Tuning a minibinder against the GspE N-terminal domain

An aspartate puts a negative charge right beside the greasy leucines and isoleucines of this binding site. The target is a type II secretion system protein GspE N-terminal domain-containing protein from Spirochaetota.

Target sequence: MEELESEERIGQFLVKIGAVTQAQVEEILRIQDSRSDALFGIIAIEKGYINDEALKRYLDAKSRRGGGSEP

Starting binder: SPPPTPGELVVMRRIRELEARFNELMEIRRKGEPMTEEEVNEELKAIMMELARLLIANPKSPILSKMLTPVMNKVLEALD

Modelled complex:
Amino acid sequence: MEELESEERIGQFLVKIGAVTQAQVEEILRIQDSRSDALFGIIAIEKGYINDEALKRYLDAKSRRGGGSEP
Amino acid sequence: SPPPTPGELVVMRRIRELEARFNELMEIRRKGEPMTEEEVNEELKAIMMELARLLIANPKSPILSKMLTPVMNKVLEALD
Repeated sequence: MEELESEERIGQFLVKIGAVTQAQVEEILRIQDSRSDALFGIIAIEKGYINDEALKRYLDAKSRRGGGSEP
Repeated sequence: SPPPTPGELVVMRRIRELEARFNELMEIRRKGEPMTEEEVNEELKAIMMELARLLIANPKSPILSKMLTPVMNKVLEALD
């Protein structure tokens, strides 16, 4: 049901499932601006804002988009 | 910058092993054999989960964070 399109959508997804707060998303976005090679999810993990459960839900959502949906 | 601790060296070795497996999976995907794309994706998710656990377990190690980030980026992009 939920689909992911870009790095910006991972933040919305994580807030939706209650893994991060909006303030944490804003902090991660600021960090991401200063680290051009870092993805949002990696920063969230690094800061300790999400755990492997939240990451697993995100990865499953990615797989559903690629595996179950038509192009 | 200080040298890695013995504990960090163990983790660095594990990261290298996971990156090597990732590279192998990418070659398998390119060839289309012997694993299916679905099987490759399942292993990529498992690799990502282990990399994330290593990062979470070592939150105050800039050495490990710098080593983990590019590998995790590649795995995420491969899942996309």

The 80-residue binder meets the target with helices 2 and 3. All structures and outcomes here are computed predictions, plausible but untested by experiment. Each candidate changes the best binder so far, called the parent.

Is predicted binding better after M to F at position 49, A to L at 52 and I to V at 56, or not? In binder helix 2, M49 lies against target D52, L55, K56 and L59, A52 grazes target I45 and L55, and I56 meets target I45 and N51.

Result: Not better. Predicted binding is worse, with no reliable placement on the target. Crowding is possible, but no single change can be blamed.

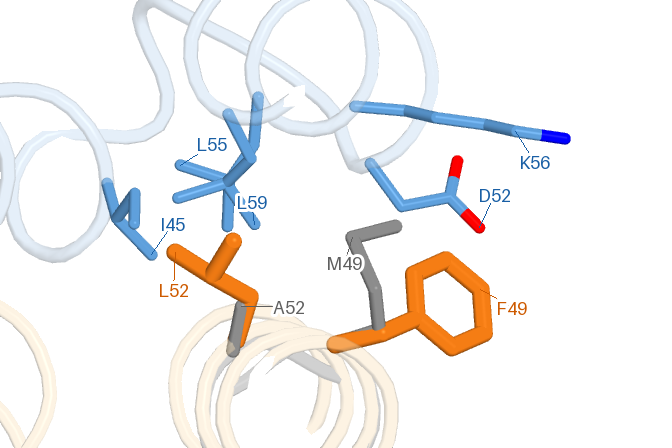
M to F at 49 and A to L at 52 on the parent's pose, with old side chains gray, new ones orange, and target I45, D52, L55, K56 and L59 blue. Each close-up shows one of several predicted models, with close polar atoms joined by dashes; the text goes by what most predictions agree on, which may be fewer bonds.

Would you expect L to M at position 55, M to V at 72 and D to S at 80 to help engagement? Binder L55 rests on target I45 and E46, M72 covers target I42, and D80 forms a salt bridge with target K62.

Result: No, they should hinder it. The pose becomes uncertain, perhaps partly because valine lacks methionine's reach.

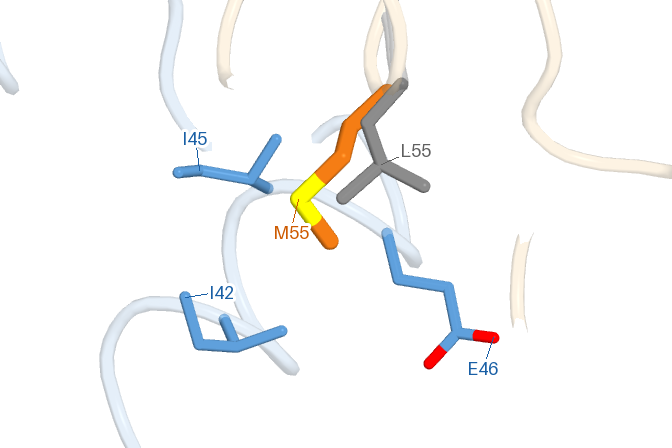
L to M at 55 on the parent's pose, with target I42, I45 and E46.

How would you classify A to G at position 52, R to H at 53 and T to F at 69: enhancing, neutral or detrimental? Binder A52 brushes target I45 and L55, R53 pairs with target D52, and T69 touches target I42.

Result: Detrimental to predicted affinity. No dependable pose emerges. Histidine, shorter and mostly uncharged, may fail to sustain the salt bridge.

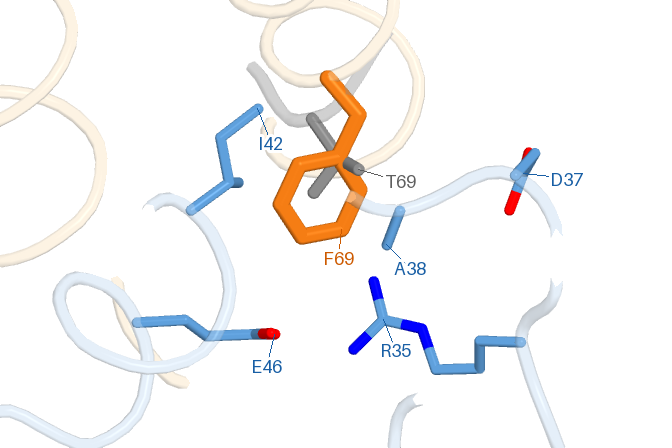
T to F at 69, with target R35, D37, A38, I42 and E46.

True or false: with N to W at position 73, the candidate binds less well than the parent? In binder helix 3, N73 hydrogen-bonds to the backbone of target D37 and leans on target L39.

Result: False; it is predicted to bind about as well, and the parent stays. Tryptophan keeps the L39 contact, and its broad ring may offset the lost hydrogen bond.

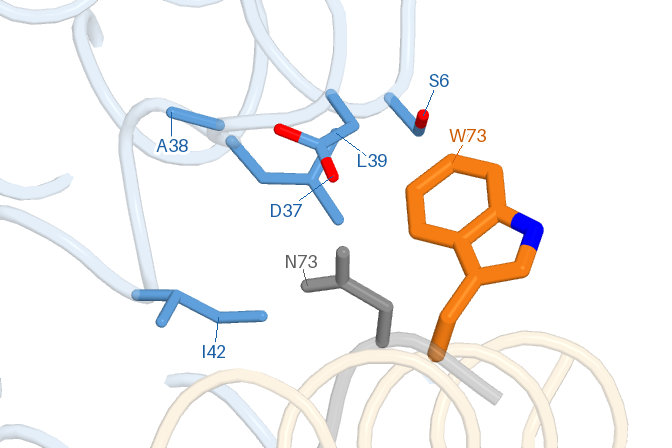
N to W at 73, with target D37, A38, L39 and I42.

A quick check on K to R at position 45: gain, loss or wash? Binder K45 lies along target L59, forms a salt bridge with target D60 and hydrogen-bonds to target S63.

Result: A predicted loss, with no trustworthy pose. Both residues are positive, so lysine's slimmer shape may matter.

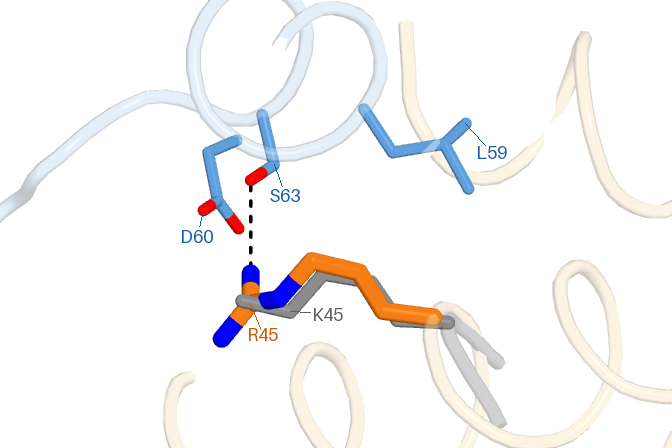
K to R at 45, with target L59, D60 and S63.

Do M to Y at position 49, S to Y at 65 and M to F at 72 affect binding? Binder M49 sits on the target helix bearing D52 and L59, S65 hydrogen-bonds to target E46, and M72 meets target I42.

Result: They seem to: predicted binding weakens. The placement is unresolved, and the added aromatic rings may be too bulky.

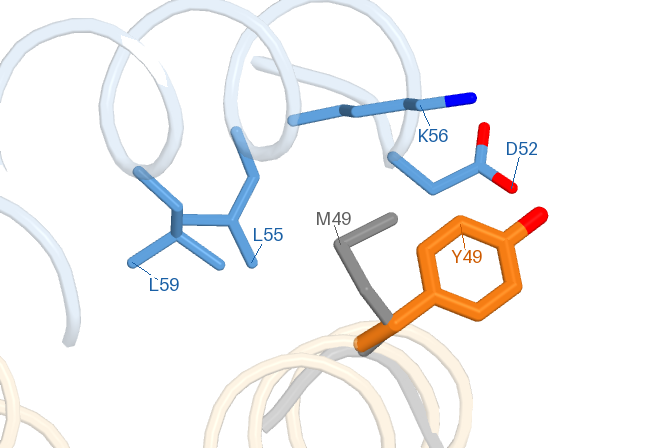
M to Y at 49 on the parent's pose, with target D52, L55, K56 and L59.

Is modelled binding better after M to L at position 48, M to R at 49 and L to W at 55? Both binder methionines touch target L55 and L59, while the binder's own L55 meets target I45 and E46.

Result: No, it is predicted to be worse. Arginine might seem suited to nearby target D52, but there is no settled pose to show a pairing or explain the loss.

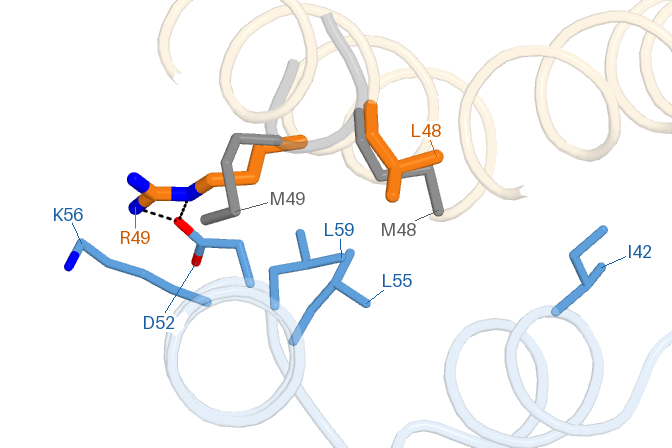
M to R at 49 and M to L at 48, with target I42, D52, L55, K56 and L59.

Should N to Y at position 23, M to A at 49 and T to F at 69 help the binder engage? N23, in binder helix 1, has no lasting target contact, M49 spans the target helix from D52 to L59, and T69 touches target I42.

Result: No, they are expected to hinder engagement. With the pose uncertain and the changes combined, the cause is unclear.

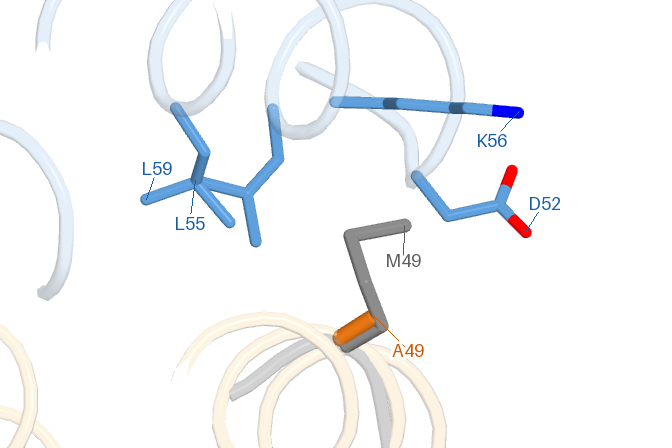
M to A at 49 on the parent's pose, with target D52, L55, K56 and L59.

Are M to D at position 48, L to T at 76 and L to A at 79 together enhancing, neutral or detrimental? Binder M48 covers target L55 and L59, L76 meets target L39 and K62, and L79 grazes target L59.

Result: Detrimental to computed affinity, leaving no reliable pose. A charge and smaller side chains probably suit the target's leucines poorly.

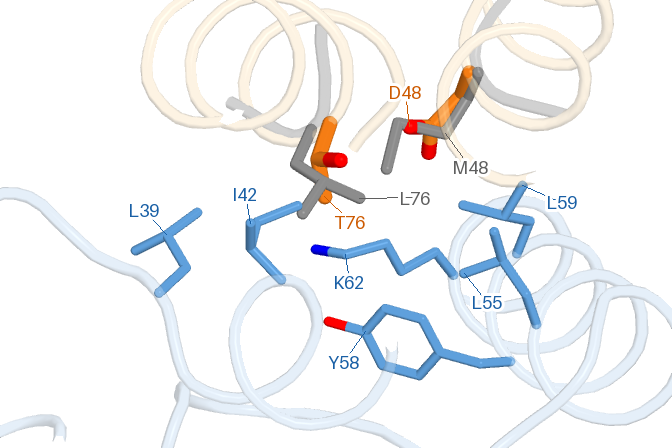
L to T at 76 and M to D at 48 on the parent's pose, with target L39, L55, L59 and K62.

True or false: M to Y at position 49 alone leaves binding weaker than the parent's? The methionine contacts target D52, L55, K56 and L59.

Result: True, it is predicted to bind less well. Tyrosine alone unsettles the pose, suggesting that its rigid ring fits badly between the helices.

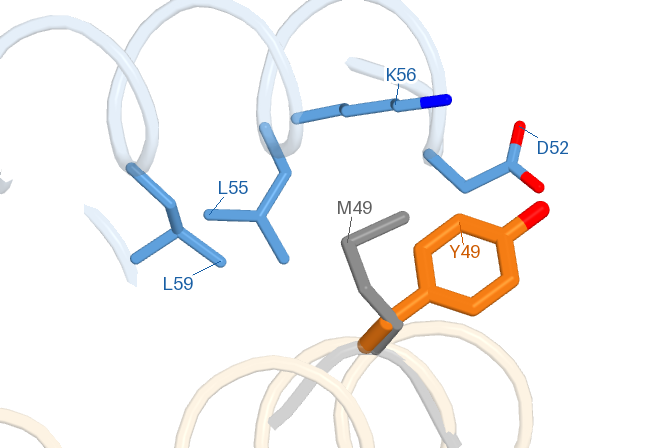
M to Y at 49 on the parent's pose, beside target D52, L55, K56 and L59.

Gain, loss or wash for R to L at position 53? The binder's arginine forms a salt bridge with target D52.

Result: A loss in modelled binding, so the starting design remains the parent. No clear pose emerges, plausibly because leucine cannot balance the aspartate's charge.

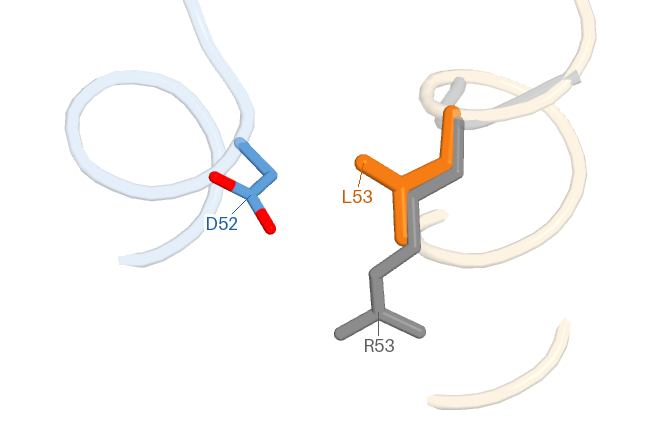
R to L at 53 on the parent's pose, with target D52.

Do L to R at position 9, E to R at 77 and D to Q at 80 affect binding? Binder L9 and E77 have no steady partners on the target, while terminal D80 pairs with target K62.

Result: They seem to: predicted binding improves, and this candidate becomes the parent. Binder R9 makes no lasting contact, R77 brushes target L39, and Q80 trades the salt bridge for light contact with target K62, S63 and R64. These contacts explain little, but each change shifts the binder's charge toward positive, which may suit a target that is acidic overall.

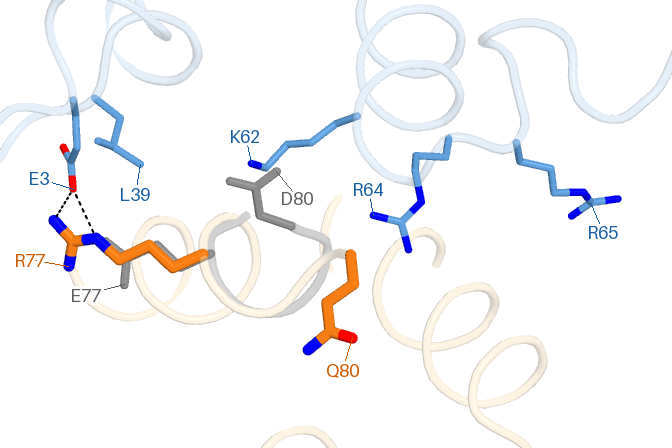
D to Q at 80 and E to R at 77, with target E3, L39, K62, R64 and R65.

Is predicted binding better after E to N at position 19, P to I at 59 and S to K at 65, or not? Binder E19, in helix 1, and P59, in a loop, lack steady target contacts, while S65 now only grazes target E46.

Result: Not better; it is predicted to be worse. Binder N19 stays clear, I59 presses on target E46, and K65 merely brushes it. A greasy group against that charge may be costly, though this change is not isolated.

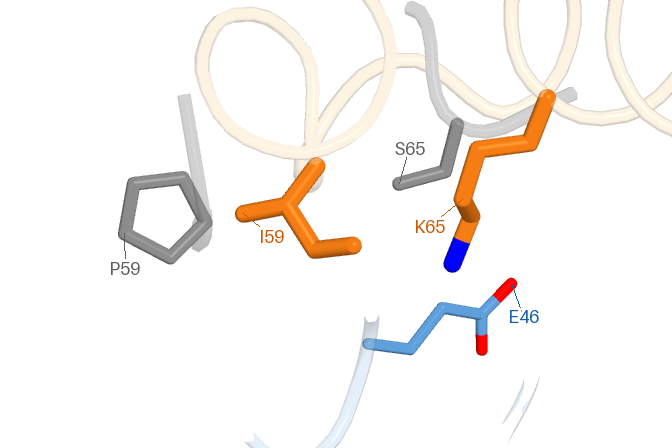
P to I at 59 and S to K at 65, with target E46.

Would you expect M to G at position 49 to help engagement? The methionine still lies against target D52, L55, K56 and L59.

Result: Yes, it is predicted to help greatly, and this candidate becomes the parent. Glycine only skims target D52, but binder A52 now settles on that aspartate and M48 shifts from target L59 to L55. Binder N73 and L76 lose their packing on target L39 and K62 respectively, and binder E42 nears the like-charged target D60. Removing the side chain entirely may let the helices sit closer, which even alanine might prevent.

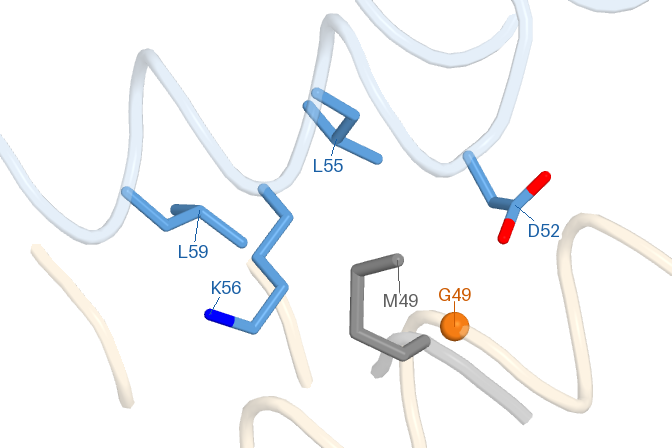
M to G at 49, with target D52, L55, K56 and L59.

Is T to F at position 69 alone enhancing, neutral or detrimental? In this parent, the threonine rests on target D37 and A38.

Result: Neutral for predicted affinity, so the parent stays. The ring meets target R35, A38 and I42, and binder M48 and L76 also reach I42. Binder N73 regains packing on target L39 but loses a hydrogen bond to its backbone, so gains and losses may cancel.

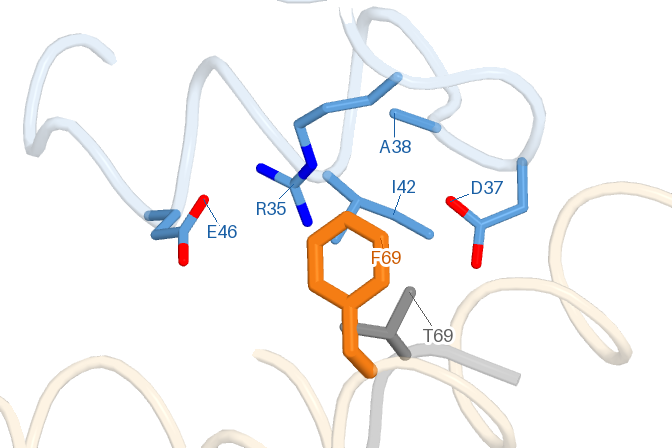
T to F at 69, with target R35, D37, A38, I42 and E46.

A quick check on N to Y at position 23: gain, loss or wash? This binder asparagine has no steady contact with the target.

Result: A predicted wash, and the parent stays. Tyrosine also remains outside the interface. Both changes that accompanied alanine at 49 thus look harmless singly, casting suspicion on alanine, although the parent was different then.

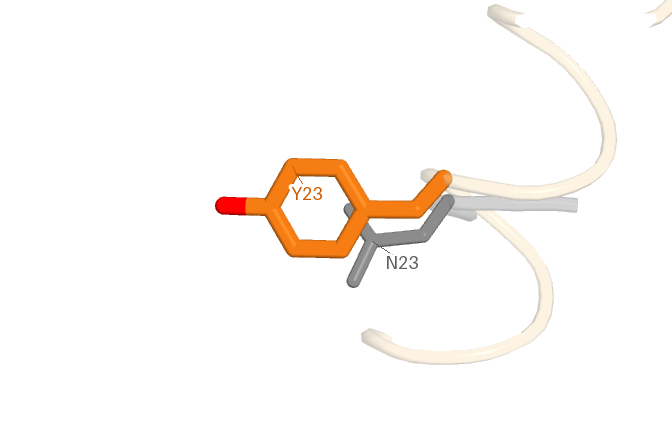
N to Y at 23, with no target residue near enough to draw.

The best design carries L to R at position 9, M to G at 49, E to R at 77 and D to Q at 80. It is predicted to bind far better than the start, with a confidently modelled interface.

Final binder: SPPPTPGERVVMRRIRELEARFNELMEIRRKGEPMTEEEVNEELKAIMGELARLLIANPKSPILSKMLTPVMNKVLRALQ

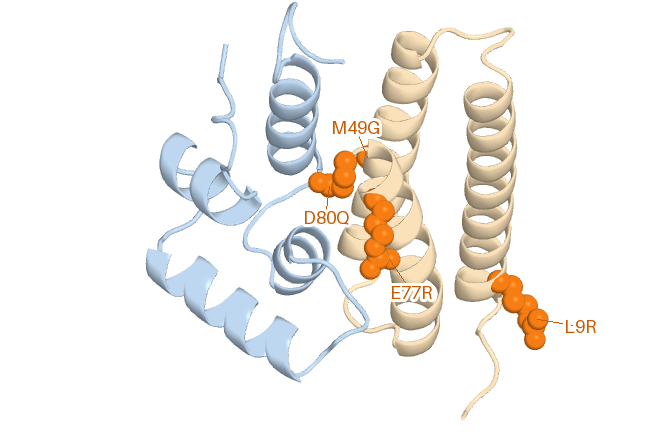
The final complex, with the target pale blue, the binder pale orange and side chains that differ from the start as orange spheres.

The predictions favor nonpolar binder side chains over the target's greasy patch: M48 on target L55, L55 and I56 on target I45, M72 on target I42, and L76 and L79 around target L59. Alongside these, they favor lysine at 45 for target D60 and arginine at 53 for target D52. The clearest preference is for glycine at binder position 49, while R9, R77 and Q80 are supported only as a set. Binder positions 69 and 73 meet the target loop from D37 to L39, and each tolerates an aromatic ring without benefit. The predictions argue against tyrosine at 49, arginine at 45 and leucine at 53, and, less directly, against other side chains at 49 or shrinking and charging the nonpolar face.